Reshaping a minibinder against chorismate mutase

We start with a 68-residue minibinder that lays two helices across the strands and neighbouring loops of its target, a chorismate mutase from Spirochaetota.

Here is the target: MELPSTISAIRGAICVQDDVPEQIETAAATLYREILALNALQENEVAFLLITQTSDLKSRNPATGLRKAGYCALTPLFCMQELEIEGMLEKVIRMMVVVHHPMEKTVPVFMHGAEMLRPEFAHPSL

And here is the starting binder: SNEEKKQEQIEMIKGLIAEFRQMLRQKEDAQRKGEVPPSKEEQVDQQKDGLRWLIAYLQEELAKVQAQ

In silico complex, binder last:
């Protein structure tokens, strides 16, 4: 009997160069597309998408970029502002894609200057 | 082992729930302290409702894993 694993979660992040609506929209669409592609997912497998952005990104809701690119028509999509903490990486859009089935392997995606965030998803050994 | 994978799922889901609860608490605290501009109160209320939905969804998934 297969043990139930009802969901998997995939994280990603992308930096935006400037707080400009077009750049925010493009970055969001790029990140989501890469998450889906690198994990071999189609949208109907996604249970929900959570997007957060740092407080220095104010000119556009990143969800707009996804909708303009034709994503998330039926997928629950939540967008939120992150807590402002000194020393945190600036101008970051983060995503959590939760799928409604188990995955043996997931591929987190960090792009355009967000690569330094990868250690936050690893568990230190010993 | 199947039991190890089950426990890994449980801890992952619990971690997500804890993360979303922290986000919800931060927004509640900001509103209580008057740190949310009046023009943004409805937006923050909607974000809190979204977090509650996400937490409820994850709690149901956790219950499914734990019942197995």
């Amino acid at each position: 009997m297969e043990l139930p694993s009802t969901i998997s979660a995939i994280r990603g992040a992308i930096c935006v160069q400037d707080d400009v609506p077009e750049q925010i929209e493009t970055a969001a669409a790029t990140l989501y597309r890469e998450i889906l592609a690198l994990n071999a997912l189609q949208e109907n497998e996604v249970a929900f998408l959570l997007i957060t952005q740092t407080s220095d990104l104010k000119s556009r809701n990143p969800a707009t970029g996804l909708r303009k690119a034709g994503y998330c028509a039926l997928t629950p999509l939540f967008c939120m502002q992150e807590l402002e903490i000194e020393g945190m990486l600036e101008k970051v859009i983060r995503m959590m894609v939760v799928v409604h089935h188990p995955m043996e392997k997931t591929v987190p995606v960090f792009m355009h200057g967000a690569e330094m965030l990868r250690p936050e998803f690893a568990h230190p050994s010993l | 082992s199947n039991e190890e994978k089950k426990q890994e799922q449980i801890e992952m889901i619990k971690g997500l729930i804890a993360e979303f609860r922290q986000m919800l608490r931060q927004k509640e605290d900001a509103q209580r302290k008057g740190e949310v501009p009046p023009s943004k109160e409805e937006q923050v209320d909607q974000q809190k409702d979204g977090l509650r939905w996400l937490i409820a969804y994850l709690q149901e998934e956790l219950a499914k894993v734990q019942a197995q």

On binder helix 1, M12 and I13 rest against target I7, E19 forms a salt bridge with target R11, and F20 meets target F48, L50 and M96. On helix 2, Q47 and L51 lean on target M80, while W53 and L54 cover target F48 and F78.

Every structure and binding outcome here is computed, not measured. We compare each candidate with the parent sequence, meaning the best design so far, and the swaps are always in the binder.

1. E3K/L51H is predicted to be strongly unfavorable for binding. Binder E3 has no lasting contact, whereas L51 sits against target M80. A polar histidine may suit that greasy methionine poorly, but the candidate cannot be placed reliably on the target, and we cannot separate the two swaps. We keep the starting design.

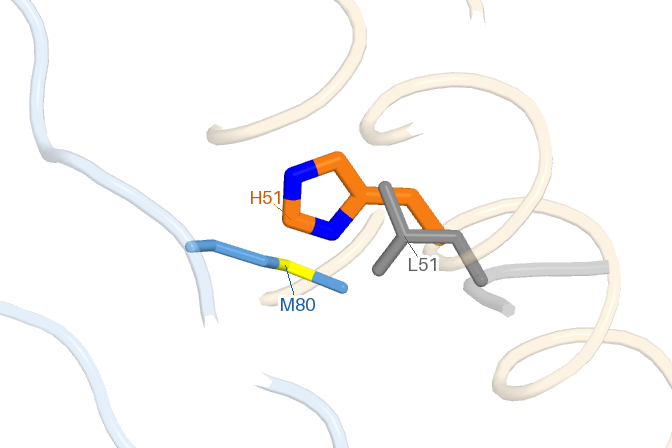
L51H beside target M80, with the old side chain in gray, the new one in orange and target residues in blue. These views use one predicted model apiece and draw its polar contacts as dashes; the discussion ignores those that don't recur across predictions.

2. Relative to the parent sequence, M12L/Y57F is predicted to favor complex formation. Leucine at 12 keeps methionine's contact with target I7. The ring at 57 sheds its hydroxyl and goes from touching target I7 and F48 to touching A47 and F48, and binder E61 also leaves I7. A plain phenyl ring plausibly suits this nonpolar patch, though either swap could be responsible. We carry both forward.

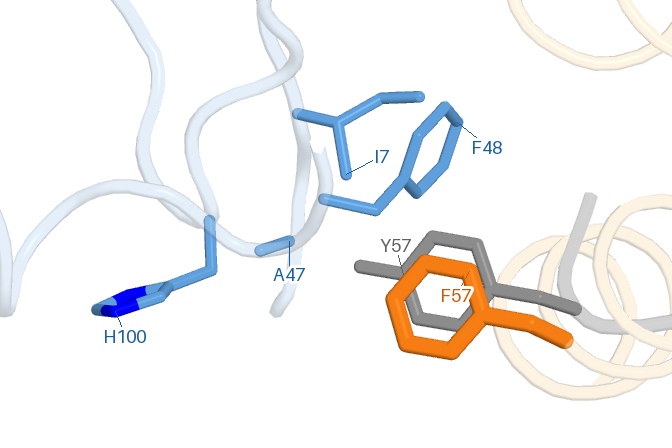
Y57F with target I7, A47, F48 and H100.

3. With Q47E, predicted binding goes up. Glutamate lies against target M80, as glutamine does, and adds a hydrogen bond to the backbone of target Q81. A carboxylate is a good acceptor for a backbone NH, which may outweigh the lost contact between binder K27 and target M80. E47 joins the parent sequence.

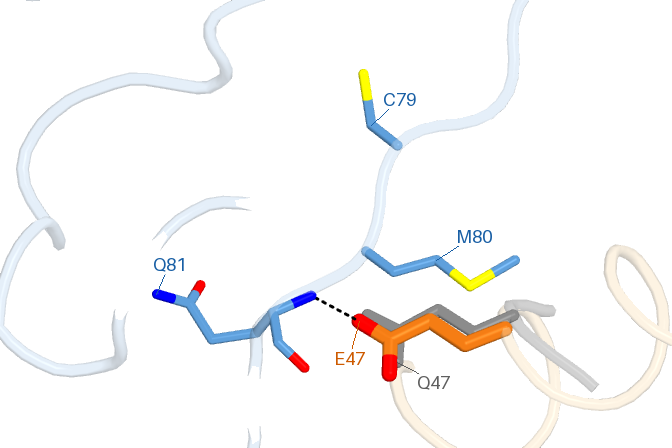
Q47E with target C79, M80 and Q81.

4. K27R/E28Q is neutral for modelled binding. At 27, arginine makes a hydrogen bond to the backbone of target Q81, just as lysine does, and neither residue at 28 engages the target consistently. The parent sequence stands.

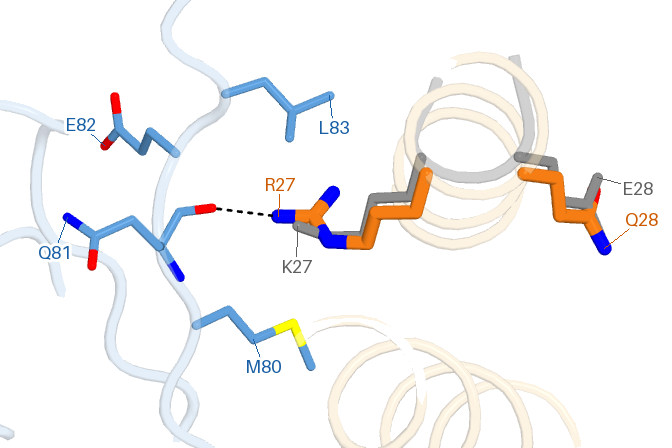
K27R/E28Q with target M80, Q81, E82 and L83.

5. F20I/W53I seems to leave predicted complex formation unaffected. Binder F20 reaches target F48, L50 and M96, but isoleucine only grazes M96. At 53, isoleucine keeps target F78 and loses P76. Meanwhile, binder M23 settles onto target L50 and M80, and binder K27 onto M80, perhaps making up for the missing rings. Neither swap is kept.

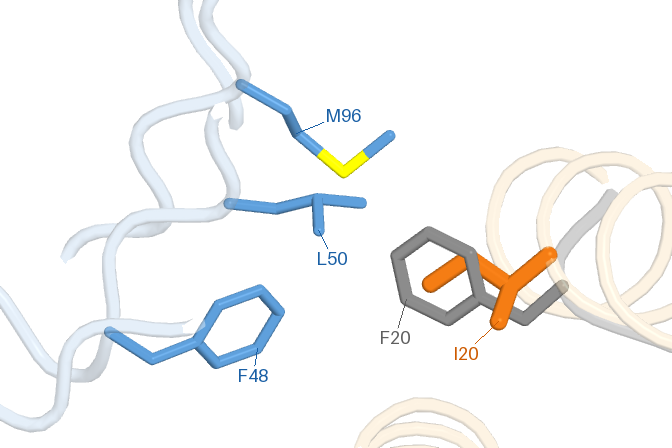
F20I with target F48, L50 and M96.

6. With F20Y/L54R, predicted binding goes down sharply. Both original residues sit in the hydrophobic patch around target F48, and now the binder is modelled in a different pose. Its Y20 touches target T30 and hydrogen-bonds to E34, while its R54 forms a salt bridge with target E34 and touches M111. The added polarity and charge may make the original site a poor match. We discard the pair.

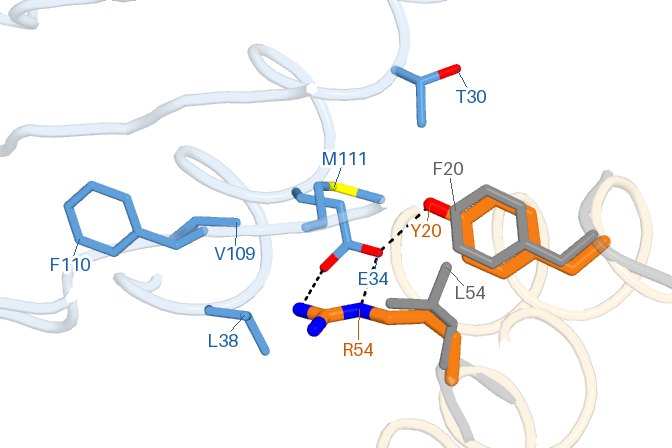
F20Y/L54R near target T30, E34 and M111, with the old binder laid onto the new pose.

7. V65Y is predicted to be unfavorable for binding. Valine only brushes target S5, while tyrosine lies against both S5 and T6. So we have more contact and a worse result, which the contacts alone do not explain. Valine stays.

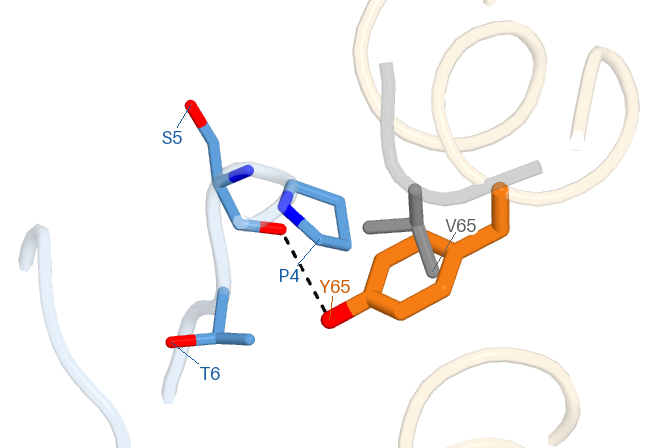
V65Y with target P4, S5 and T6.

8. K27R alone is expected to leave complex formation unchanged. Both long, positively charged side chains can donate a hydrogen bond, and both reach the backbone of target Q81. They look interchangeable here, and we keep lysine.

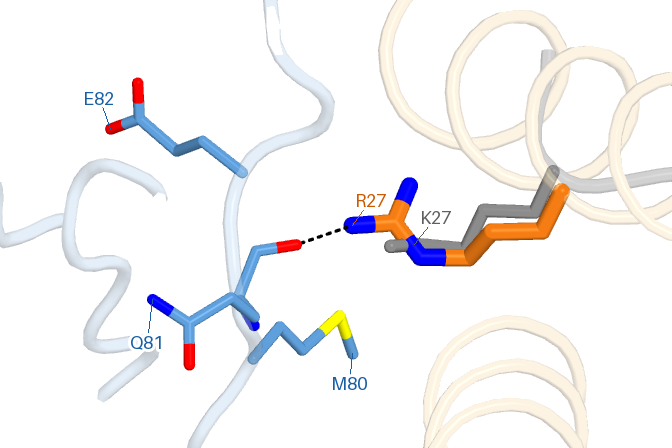
K27R with target M80, Q81 and E82.

9. With L12V/V65S, computed binding goes down. Leucine at 12 rests on target I7, which the shorter valine scarcely reaches. Serine at 65 turns a glancing contact with target S5 into a hydrogen bond to its backbone. Lost hydrophobic packing may cost more than that bond returns, although neither swap is isolated. We drop both.

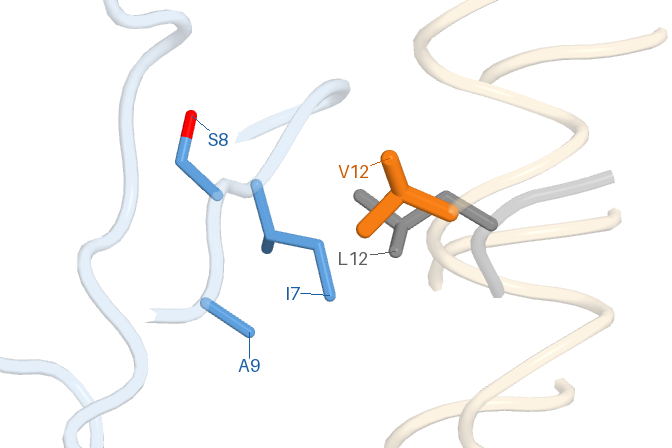
L12V with target I7, S8 and A9.

10. L54R/E61L is highly unfavorable for predicted binding. Arginine still lies against target F48 and F78, but brings a charge to a nonpolar surface. Leucine at 61 trades a hydrogen bond to target S5 for packing against S5 and I7. Binder W53 loses target F78 and binder F57 loses target A47, though binder M23 and L51 gain contacts. Burying the charge is a plausible cost, as is the lost hydrogen bond. The parent sequence stays.

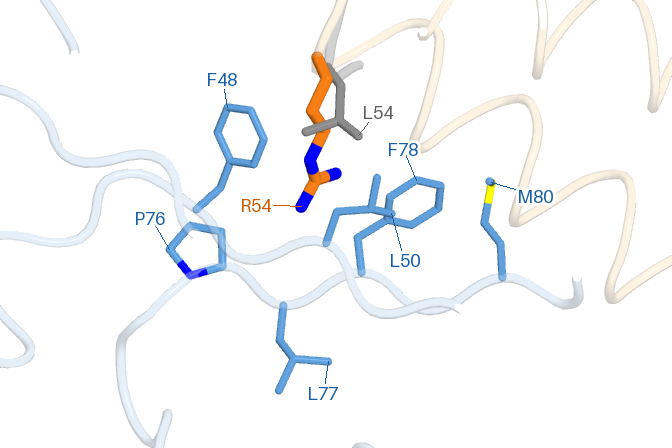
L54R among target F48, L50, F78 and M80.

11. In the model, L58N seems to make no real difference to complex formation. Leucine and asparagine both just skim target I7 and F48, so this position probably lies at the rim, where polarity is tolerated. New contacts elsewhere, including a salt bridge from binder K5 to target E104, bring no net gain, and we keep leucine.

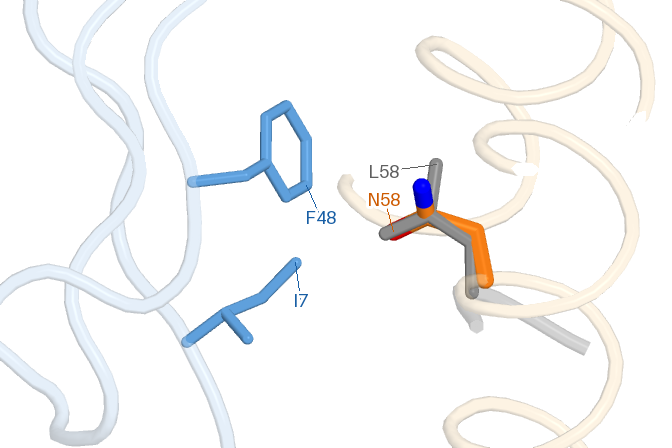
L58N with target I7 and F48.

12. With L54N, predicted binding stays put. Asparagine keeps leucine's contacts with target F48 and F78. Around it, binder M23 and K27 pick up target M80, and binder W53 picks up target F48. A compact, uncharged polar residue apparently fits here, perhaps with help from those additions. We do not adopt it.

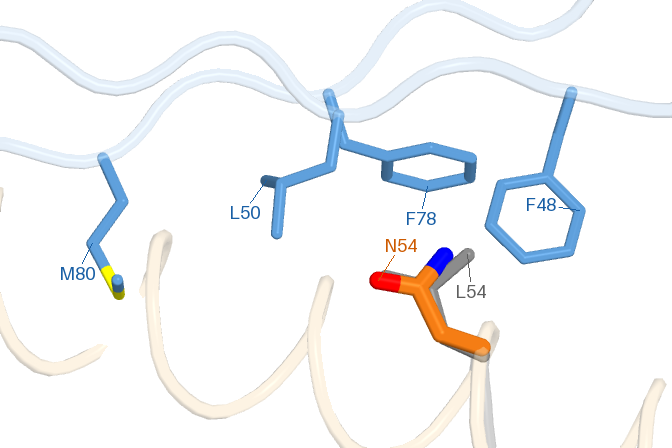
L54N with target F48, L50, F78 and M80.

13. Q26Y/E47T is predicted to be very unfavorable for binding. Tyrosine at 26 makes fuller contact with target L83 than glutamine does. Threonine at 47 still touches target M80 but loses the hydrogen bond to the Q81 backbone, probably because it is too short. That loss is a reasonable suspect, though tyrosine may contribute. Neither swap goes forward.

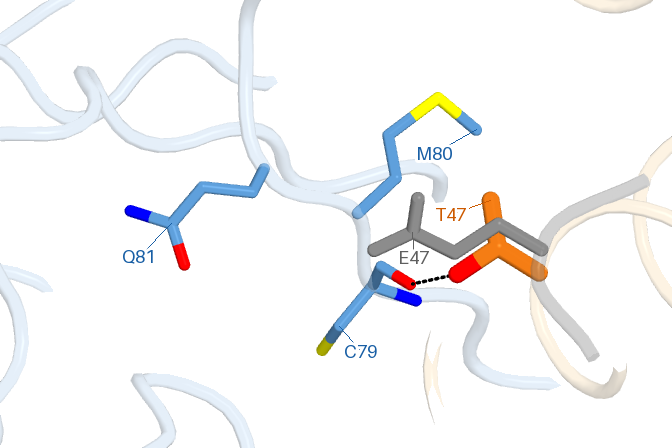
E47T with target C79, M80 and Q81.

14. Relative to the parent sequence, E47Q/L54M leaves modelled complex formation about the same. Binder positions 47 and 27 both lose their hydrogen bonds to target Q81. However, methionine at 54 adds target L50 to F48 and F78, and binder M23, K27 and W53 gain packing. Those nonpolar contacts may offset the polar losses. We retain E47 and L54.

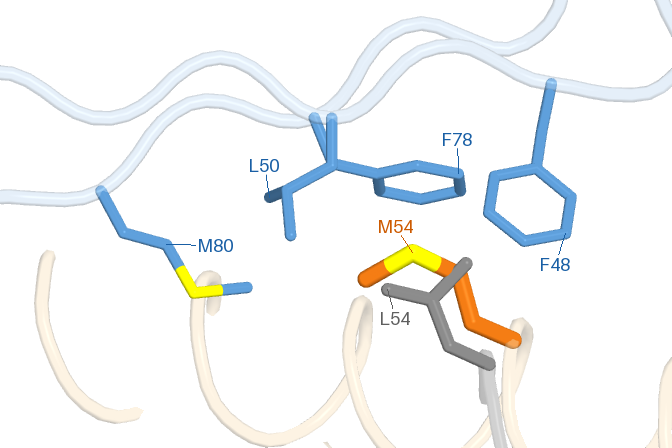
L54M with target F48, L50, F78 and M80.

15. With Q9L/L51Y, predicted binding falls steeply. In the parent sequence, Q9 touches target T6 and hydrogen-bonds to the I7 backbone, and binder L51 sits on target M80. A leucine side chain cannot make that bond, and tyrosine may be too bulky at 51. With no trustworthy pose for this candidate, both explanations remain guesses. We set it aside.

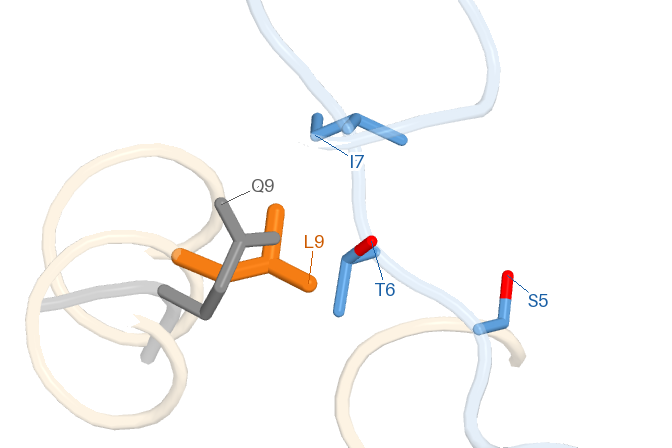
Q9L near target S5, T6 and I7, with the variant laid onto the earlier design's pose.

16. F20L is computed to be neutral for binding. Leucine gives up the ring's packing against target F48, L50 and M96, keeping only a light touch on L50. Binder M23 and L54 now reach target L50, and binder L58 reaches target F48, so the neighbours seem able to cover for a smaller residue. F20 remains.

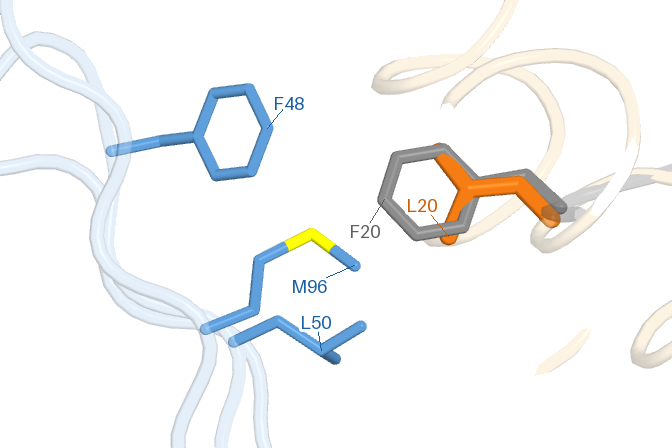
F20L with target F48, L50 and M96.

17. L54F is predicted to strongly disfavor complex formation. Leucine touches target F48 and F78, whereas phenylalanine touches F48 and L50, and binder W53 also moves into contact with target F48. Since the smaller asparagine is tolerated, I read this as a problem of shape: a large, rigid ring may not fit, however hydrophobic it is. We keep leucine.

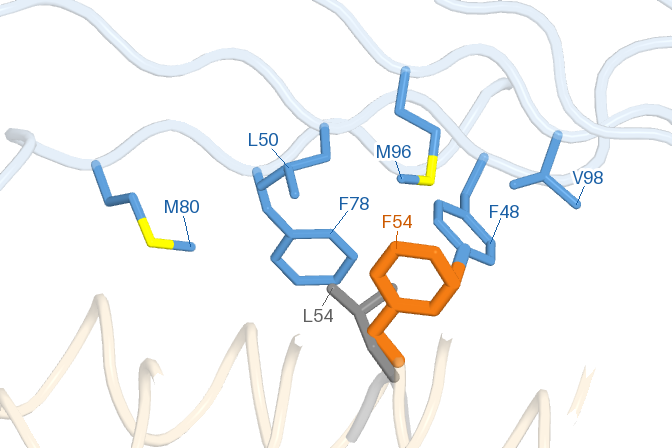
L54F among target F48, L50, F78 and M96.

18. With Q68M, expected binding holds steady. Either side chain rests on target P4 from the very end of the binder, where flexibility may make the choice unimportant. The swap is not carried forward.

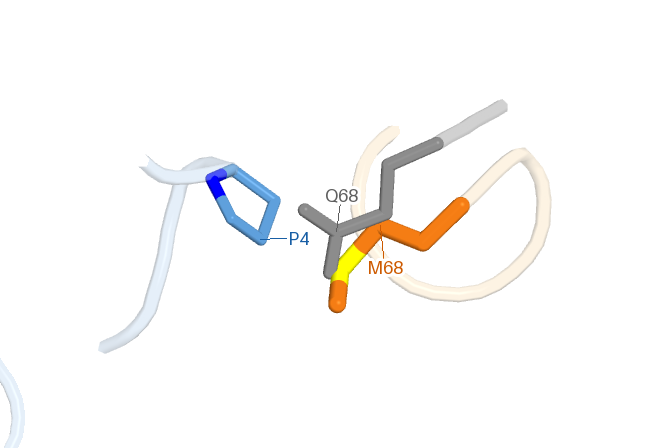
Q68M with target P4.

19. E47V is strongly unfavorable for predicted binding. Valine keeps the contact with target M80 but cannot hydrogen-bond to the Q81 backbone. Farther away, binder N2 gains contacts with target M1 and E2, and binder Q9 exchanges packing on target T6 for a hydrogen bond to S5. Glutamine at 47 also lacks the Q81 bond yet costs less, so valine's short, branched shape, which threonine shares, probably matters too. Glutamate stays.

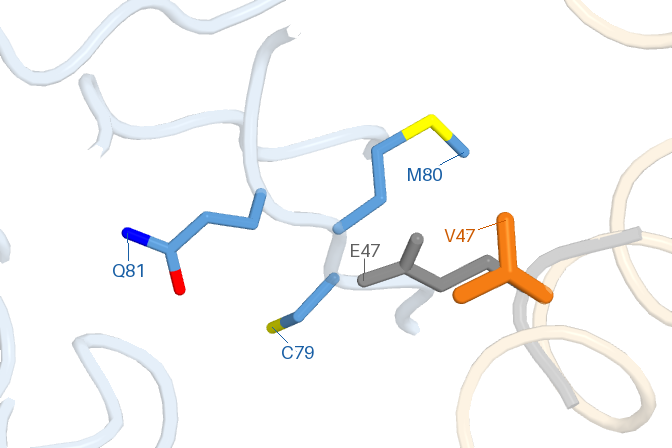
E47V with target C79, M80 and Q81.

The best design overall is therefore candidate 3, carrying M12L/Q47E/Y57F. It is predicted to bind far better than the starting design, and its interface is modelled with confidence.

Here is its sequence: SNEEKKQEQIELIKGLIAEFRQMLRQKEDAQRKGEVPPSKEEQVDQEKDGLRWLIAFLQEELAKVQAQ

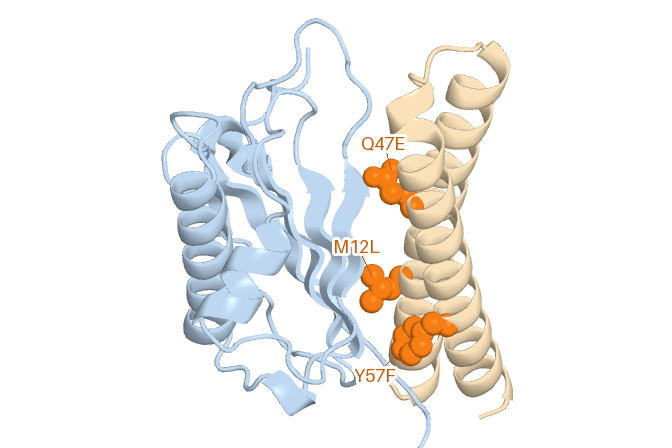
The whole final complex, with the target in pale blue, the binder in pale orange and the M12L/Q47E/Y57F side chains as orange spheres.

So what does this target want? The predictions favor a nonpolar binder face, with L12 and I13 on target I7, L16 on target A9 and M96, and L51 on target M80. Binder F20, W53, L54 and F57 cover the patch around target F48 and F78. Position 20 accepts a smaller hydrophobic residue, and position 54 does best with an uncharged side chain that is compact or flexible.

Around that face, they favor polar side chains with enough reach, most clearly glutamate at 47 for the backbone of target Q81, joined by lysine or arginine at 27. Binder Q9 bonds to the target I7 backbone and binder E19 pairs with target R11, though neither is tested alone.

The predictions argue against short, branched residues at 47, phenylalanine at 54 and tyrosine at 65. Less directly, because the evidence comes from paired swaps, they also discourage arginine at 54, polar rings at 51 and a shorter side chain at 12.